Target, peptidylprolyl isomerase from a candidate division KSB1 bacterium: MKPEADHIEVQHILIGFYGSLPGQSLNRPQSEAEALAKQVFEQAQQGADFDALVRQYSNDAYPGRYKLANAGVATTEGEYDRRMMVTGFGDVAFQLEVGEIGMAAYDPEKSKYGWHIIKRLQ

Starting antibody Fv, with its heavy chain (HC) and light chain (LC) each numbered sequentially: VH: EVQLVESGGGLVQPGGSLRLSCAASGFTLSEYYMHWVRQAPGKGLEWVAEFQSGKDKSYYADSVKGRFTISADTSKNTAYLQMNSLRAEDTAVYYCARLHSLKVLFDPDYFEVYWGQGTLVTVSS VL: DIQMTQSPSSLSASVGDRVTITCRASQSIFKWLAWYQQKPGKAPKLLIYSASSLQSGVPSRFSGSRSGTDFTLTISSLQPEDFATYYCQQLFDNPRTFGQGTKVEIK

The two are predicted to dock like this:
Amino acid sequence: MKPEADHIEVQHILIGFYGSLPGQSLNRPQSEAEALAKQVFEQAQQGADFDALVRQYSNDAYPGRYKLANAGVATTEGEYDRRMMVTGFGDVAFQLEVGEIGMAAYDPEKSKYGWHIIKRLQ
Amino acid sequence: EVQLVESGGGLVQPGGSLRLSCAASGFTLSEYYMHWVRQAPGKGLEWVAEFQSGKDKSYYADSVKGRFTISADTSKNTAYLQMNSLRAEDTAVYYCARLHSLKVLFDPDYFEVYWGQGTLVTVSS
Amino acid sequence: DIQMTQSPSSLSASVGDRVTITCRASQSIFKWLAWYQQKPGKAPKLLIYSASSLQSGVPSRFSGSRSGTDFTLTISSLQPEDFATYYCQQLFDNPRTFGQGTKVEIK
């Protein structure tokens, strides 16, 4: 288990499903979202252009880049407190090395919107 | 502190035009779903329009489609509702509202909604 | 369009009463429903989001629940400041339709 940084910057791809997002009527069922997330995660790990994958697949707004301060760390302008984020996202993001790609799988309590494929940028 | 201030309401004749402004402070307007909601005197709330500036998309209620245009100027952190071909039934208090973030990363348990105080539009001869 | 059928349209109650207001959606909206309180001459105020989550600063006597497409706002012990009109709004899809409202009046 690695010590977590106080501040990180990440980019992510959100893969949602029917009913998982407010204000978006997605047609794909949960099982298809899982399959798609695994395919996109594999492409990202094999070195595909991550920014292009965000544009192509993400149900979050492009560019999906977030500056985060860890729990208990004061935020600066443009940063979000980790504790306000989807829990599963933060748990993966703060364990990544710079340049590393991870995935927070859908969980009805910890990752409520779907699958997050996360690249640590800084 | 988050604030929304509507302006531009007033008296206008049927068939006329009016532009409402919603000046936002304390947050970046393009990061949120921005809505216009109206309430006719003595009536309930009616959703009018939504702008998703991060996705460059807008949506309108059937009652205003083709007559109203929602837009934003992100450099001024301000949303607009252009209202054309106004009718008596458009008479209402118009609210702008910031609902939830376009950024689908925030835990829904930290959902916050802010409303402006409204601006009255009266369409009358 | 998703229709939100809110009931009752009005009710009379006394301070201390338990008050229940319902909204029914014409199709599944999952948990994407908000409840608002509005007092005369004021903008609406968010009470409950995501069907059952209490907004910060809202008294714990307010609660929301969901059973399928049926949603309920409950005030466990009505207080003088709770006499107002209440609205539900679905936030699942456009248009983001409101219920017709429920006016809660002094008995």
């Amino acid at each position: 288990m690695k010590p977590e940084a106080d501040h990180i910057e990440v980019q992510h791809i959100l893969i949602g499903f029917y009913g998982s997002l407010p204000g978006q009527s997605l047609n794909r069922p949960q099982s298809e979202a899982e399959a798609l997330a695994k395919q996109v995660f594999e492409q990202a790990q094999q070195g595909a252009d991550f920014d292009a994958l965000v544009r192509q697949y993400s149900n979050d707004a492009y560019p999906g880049r977030y500056k985060l301060a860890n729990a208990g760390v004061a935020t600066t302008e443009g940063e979000y407190d980790r504790r306000m984020m989807v829990t599963g996202f933060g748990d993966v993001a703060f364990q990544l090395e710079v340049g590393e790609i991870g995935m927070a799988a859908y969980d009805p309590e910890k990752s409520k919107y779907g699958w997050h494929i996360i690249k640590r940028l800084q | 502190e988050v604030q929304l201030v509507e302006s531009g309401g007033g008296l206008v004749q049927p068939g006329g035009s009016l532009r409402l402004s919603c000046a936002a402070s304390g947050f970046t307007l393009s990061e949120y779903y921005m809505h216009w909601v109206r309430q006719a005197p003595g009536k309930g709330l009616e959703w009018v329009a939504e702008f998703q500036s991060g996705k460059d998309k807008s949506y309108y209620a059937d009652s205003v489609k083709g007559r109203f245009t929602i837009s934003a100027d992100t450099s001024k952190n301000t949303a607009y509702l252009q209202m054309n071909s106004l009718r008596a039934e458009d008479t209402a208090v118009y609210y702008c509202a910031r609902l939830h973030s376009l950024k689908v990363l925030f835990d829904p348990d930290y959902f916050e909604v802010y409303w402006g105080q409204g601006t009255l539009v009266t369409v009358s001869s | 369009d998703i229709q939100m059928t809110q009931s009752p349209s009005s009710l009379s109650a006394s301070v201390g009463d338990r008050v229940t207001i319902t909204c029914r959606a014409s199709q599944s909206i999952f948990k994407w429903l908000a409840w608002y309180q509005q007092k005369p001459g004021k903008a609406p105020k968010l009470l409950i989001y995501s069907a059952s989550s209490l907004q910060s600063g809202v008294p714990s006597r307010f609660s929301g629940s969901r059973s399928g497409t049926d949603f309920t706002l409950t005030i466990s012990s009505l207080q003088p400041e709770d006499f107002a009109t209440y609205y539900c709004q679905q936030l699942f899809d456009n248009p983001r339709t409101f219920g017709q409202g429920t006016k809660v009046e002094i008995k």

All structures and outcomes here are a model's predictions, and none has been measured.

## HC 100 and LC 30

Is leucine in place of HC His100, with valine in place of LC Phe30, a predicted gain or loss for binding?

Result: Seemingly neither, so the starting Fv remains the working design. Leucine lies against target Pro22 as histidine does. Valine only grazes target Gly19, where phenylalanine covers Tyr18 and Gly19, yet the pair shows no net cost.

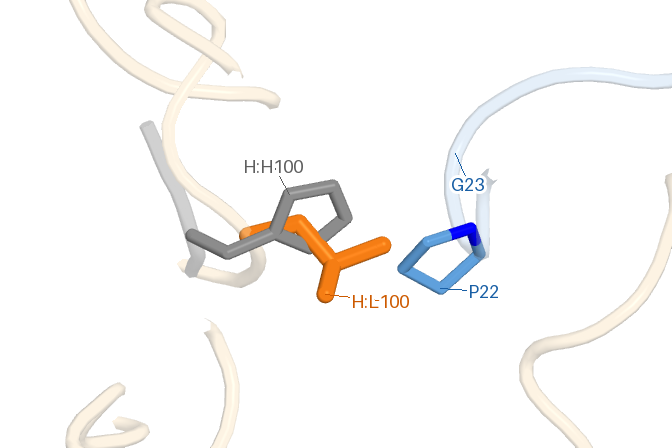
Leucine (orange) in place of HC His100 (gray), with target Pro22 and Gly23 (blue). Only one of the repeated predictions is pictured each time, with dashes for its possible hydrogen bonds; the text counts only contacts that most of the models share.

## LC 92

With methionine in place of LC Phe92, does the modelled binder hold on as well as before?

Result: Yes, about as well, and the working design is unchanged. Methionine adds contact with target Gly19. The hydrogen bond to target Gly23 persists, as it joins backbones and needs no particular side chain.

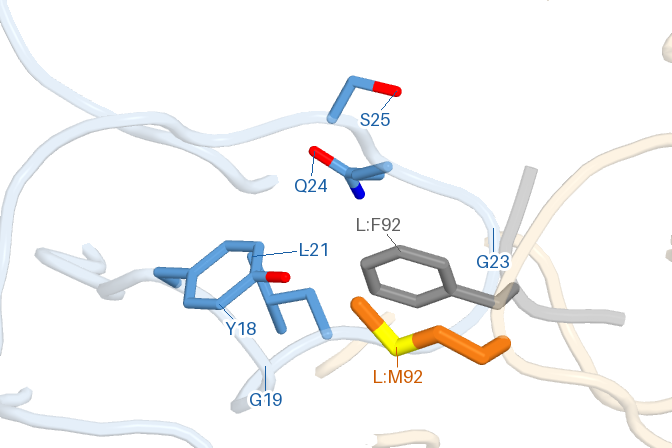
Methionine in place of LC Phe92, with target Tyr18, Gly19 and Gly23.

## HC 102 and 107

Do aspartate in place of HC Leu102 and alanine in place of HC Asp107 reduce predicted affinity?

Result: No, they raise it, and both are kept. In the third HC binding loop, position 102 loses its faint contact with target Asp60 and Ala61. Alanine keeps the backbone bond to target Met84 but gives up a salt bridge to Lys112, which therefore looks dispensable. LC Phe92 gains a backbone bond to target Gln24. Neither mutation can be credited alone.

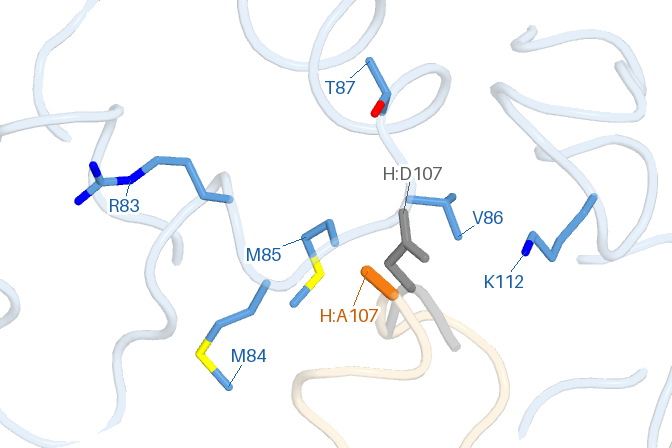
Alanine in place of HC Asp107, with target Met84 and Lys112.

## HC 106

Would you expect a gain or a loss from tyrosine in place of HC Phe106?

Result: A predicted loss, so phenylalanine stays. Tyrosine still meets target Tyr80 but loses Met84, Met85 and a backbone hydrogen bond to Tyr113. Its hydroxyl may be costly to bury here without a partner.

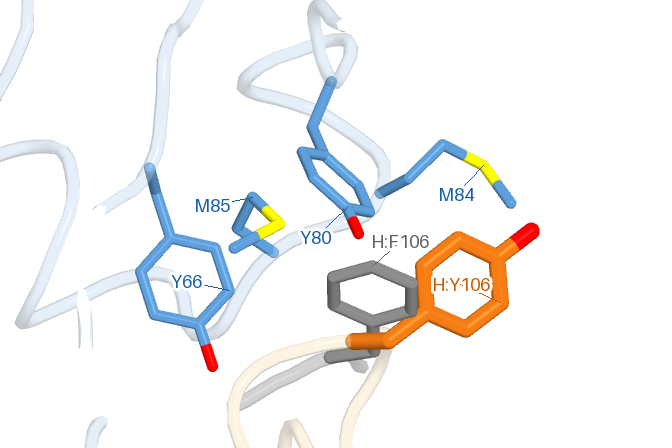
Tyrosine in place of HC Phe106, with target Tyr80, Met84 and Met85.

## LC 91

Is the variant with phenylalanine in place of LC Leu91 predicted to hold the target as well?

Result: Yes, about equally, and leucine is retained. The backbone bond to target Gly23 survives and the ring reaches Pro22. That may be offset by HC Val104 and Phe106 losing touch with target Tyr113 and Met84, respectively.

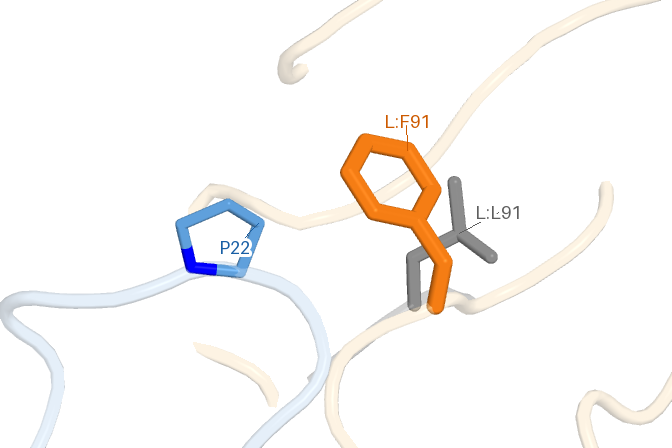
Phenylalanine in place of LC Leu91, with target Pro22.

## HC 105

Does proline in place of HC Leu105 lower computed affinity?

Result: No, it raises it, and proline joins the working design. It keeps leucine's contacts with target Tyr66, Met85 and Phe89 and the backbone bond to Val86, while adding His12. Neighboring HC Val104 and Phe106 now engage target Tyr66, although Val104 leaves target Leu21 and Pro22. Proline restricts the backbone, which may settle the loop in a useful shape.

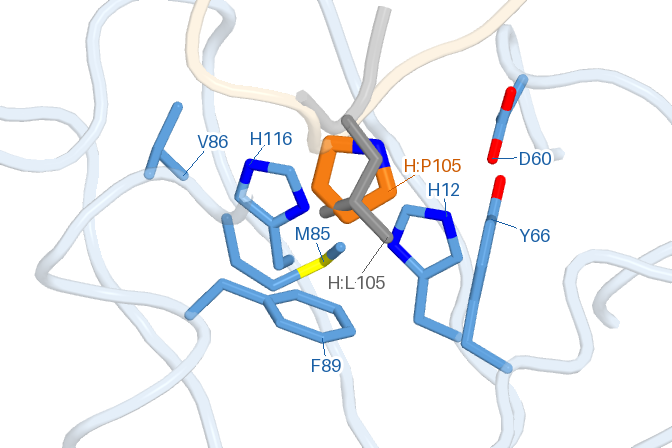
Proline in place of HC Leu105, with target His12, Tyr66, Met85 and Phe89.

## HC 106 beside proline

With proline next door, is tyrosine in place of HC Phe106 a modelled gain or loss?

Result: Seemingly a loss, and it is dropped. The ring holds target Tyr80, Met84 and Met85 this time, but contact with Tyr66 and the backbone bond to Tyr113 disappear. The hydroxyl again finds no partner on the target.

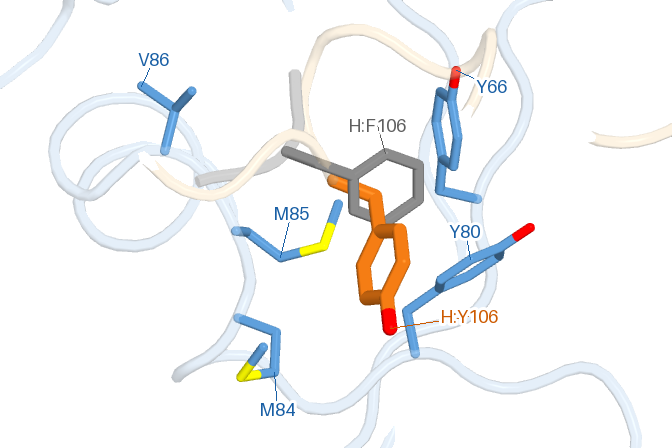
Tyrosine in place of HC Phe106, with target Tyr66, Tyr80 and Met85.

## HC 105 and 106

With isoleucine in place of HC Pro105 and tyrosine in place of HC Phe106, is the predicted hold as good as before?

Result: No, it is weaker, so neither is kept. Isoleucine trades target His12 for His116 and loses the backbone bond to Val86. Tyrosine pulls away from target Tyr66, Met84 and Met85. Either mutation could be responsible.

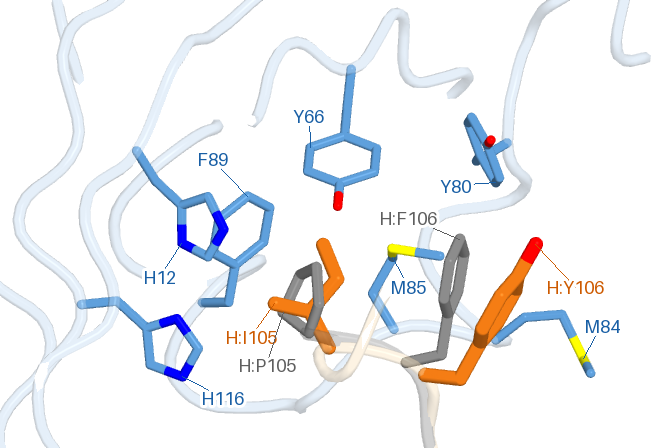
Isoleucine and tyrosine in place of HC Pro105 and Phe106, with target Tyr66, Tyr80 and His116.

## HC 103, 105 and 107

Does predicted affinity fall with tyrosine in place of HC Lys103, leucine in place of HC Pro105 and aspartate in place of HC Ala107?

Result: Yes, it falls, and the working design stands. Tyrosine rests on target Tyr66 as lysine does, leucine loses His12, and aspartate restores the salt bridge to Lys112. That bridge is apparently not enough to carry the combination.

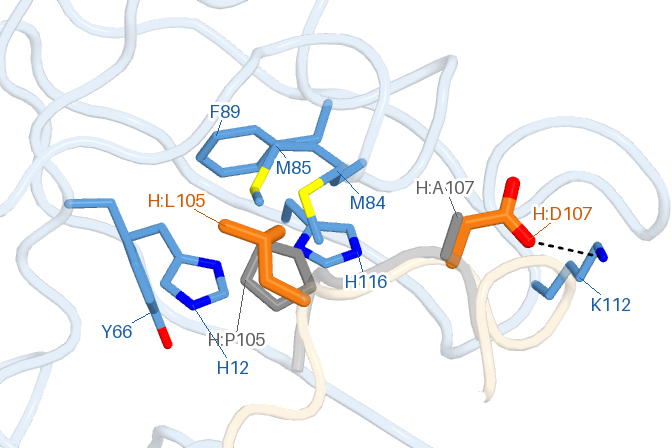
Leucine and aspartate in place of HC Pro105 and Ala107, with target His12, Met84 and Lys112.

## HC 102, 105 and 108

Do leucine in place of HC Asp102, isoleucine in place of HC Pro105 and glutamate in place of HC Pro108 make a gain or a loss, in your view?

Result: A predicted gain, and all are carried forward. Here isoleucine preserves proline's contacts, including target His12 and the Val86 backbone bond. Leucine and glutamate only brush the target, but target Lys112 gains a backbone bond from HC Ala107 and a salt bridge from HC Asp109. The benefit may come from the loop resettling as a whole.

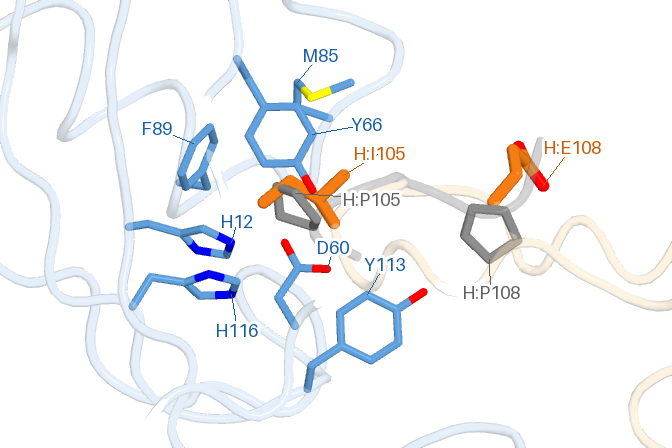
Isoleucine and glutamate in place of HC Pro105 and Pro108, with target His12, Phe89 and Tyr113.

## LC 96

With lysine in place of LC Arg96, does the modelled binder still hold on as well?

Result: Yes, even better, and lysine is adopted. It touches target Gly23 without arginine's hydrogen bond, and the binder shifts. HC Tyr33, Gly54 and Lys55 pick up target Ala61, Arg55 and Ser58, while HC Val104 and Phe106 lose backbone bonds to target Asp60 and Tyr113. The new seating may matter more than lysine's own contact.

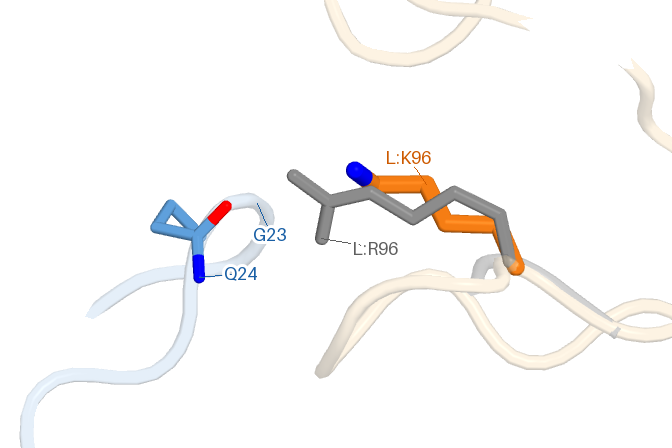
Lysine in place of LC Arg96, the old binder overlaid on the new pose, with target Gly23 and Gln24.

## HC 52

Does arginine in place of HC Gln52 reduce expected affinity?

Result: No, it leaves it about the same, and glutamine stays. Arginine bonds to the backbone of target Gly23, where glutamine has no lasting contact in this comparison. LC Lys96 loses that same glycine, so the changes may cancel.

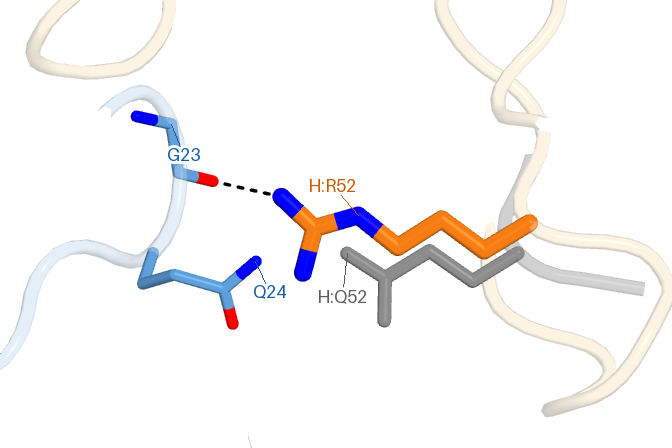
Arginine in place of HC Gln52, with target Gly23 and Gln24.

## HC 103 and 106

Is leucine in place of HC Lys103, with tyrosine in place of HC Phe106, a computed gain or loss?

Result: Seemingly a gain, and both enter the working design. Leucine replaces lysine's hydrogen bond to target Tyr80 with nonpolar contact. Tyrosine keeps target Tyr80 and Met85, adds Met84 and bonds to the backbone of Asp81. That partner, missing in the earlier tyrosine variants, may make the hydroxyl worthwhile, though leucine's share cannot be separated.

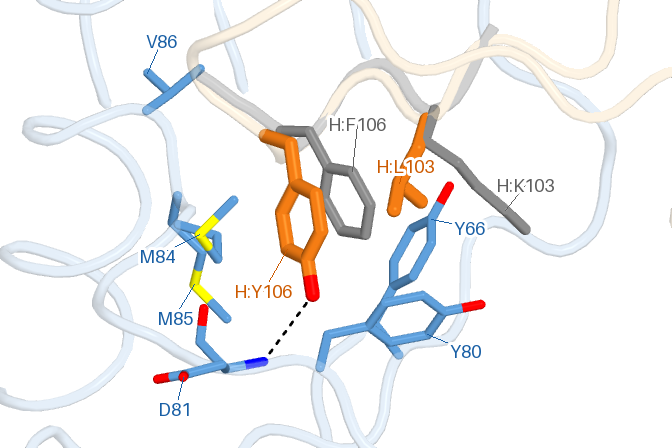
Leucine and tyrosine in place of HC Lys103 and Phe106, with target Tyr80, Asp81 and Met84.

## HC 31, HC 102 and LC 92

Is the predicted hold maintained with methionine in place of HC Glu31, valine in place of HC Leu102 and histidine in place of LC Phe92?

Result: No, it weakens, and the variant is set aside. Methionine merely skims target Pro63, on which glutamate rests, while valine keeps target Pro22 and Tyr113. Histidine retains the backbone bond to target Gly23 but loses Tyr18 and Gly19. Thinner packing is a plausible cause, with no single mutation isolated.

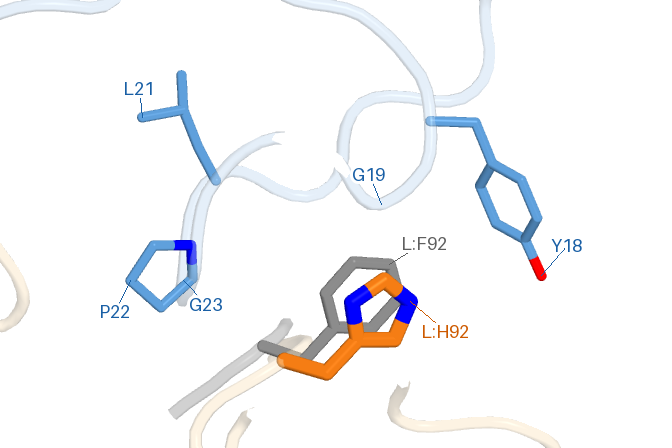
Histidine in place of LC Phe92, with target Tyr18, Gly19 and Gly23.

## HC 105 beside tyrosine

Does leucine in place of HC Ile105 reduce predicted affinity?

Result: Yes, sharply, so isoleucine stays. Leucine keeps target Tyr66, Phe89 and the Val86 backbone bond but trades Tyr80 for Met85. HC Tyr106 loses its bond to target Asp81, and HC Glu31 leaves target Pro63. Isoleucine branches nearer the backbone and may position its neighbor in a way leucine cannot.

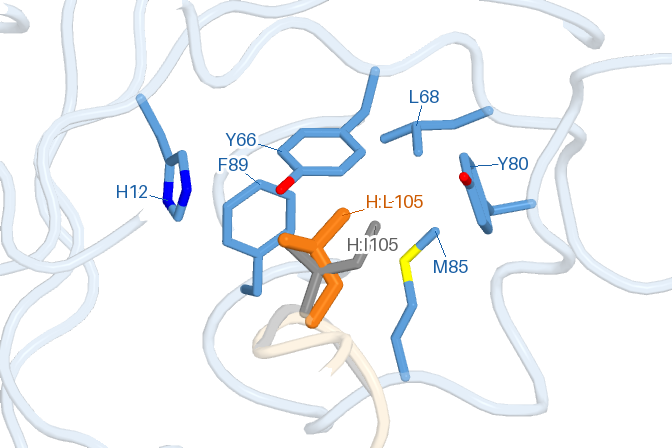
Leucine in place of HC Ile105, with target Tyr66, Tyr80, Met85 and Phe89.

## What the target favors

The best design, predicted to bind far better than the start: VH: EVQLVESGGGLVQPGGSLRLSCAASGFTLSEYYMHWVRQAPGKGLEWVAEFQSGKDKSYYADSVKGRFTISADTSKNTAYLQMNSLRAEDTAVYYCARLHSLLVIYAEDYFEVYWGQGTLVTVSS VL: DIQMTQSPSSLSASVGDRVTITCRASQSIFKWLAWYQQKPGKAPKLLIYSASSLQSGVPSRFSGSRSGTDFTLTISSLQPEDFATYYCQQLFDNPKTFGQGTKVEIK

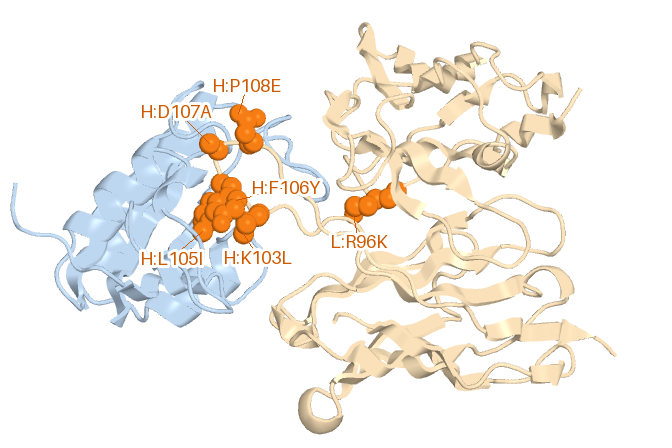
The final complex, with the target pale blue, the binder pale orange and side chains that differ from the start as orange spheres.

The predictions favor a largely hydrophobic third HC loop. HC Leu103, Val104, Ile105 and Tyr106 together cover target Leu14, Tyr66, Tyr80, Met84, Met85, Phe89 and Tyr113. Backbone bonds tie HC 105 and 107 to target Val86 and Met84. Alanine suffices at HC 107, with HC Asp109 pairing with target Lys112.

Aromatic LC Phe30, Trp32 and Phe92 line the target loop from Tyr18 to Gly23. Lysine is favored over arginine at LC 96, in a pose that brings HC Tyr33, Gly54 and Lys55 against the target around Arg55 to Tyr62.

The predictions argue against leucine at HC 105, which trails both proline and isoleucine in direct comparisons, and against tyrosine at HC 106 unless it finds a partner such as target Asp81. An added contact alone promises little, so check what each mutation does to its neighbors.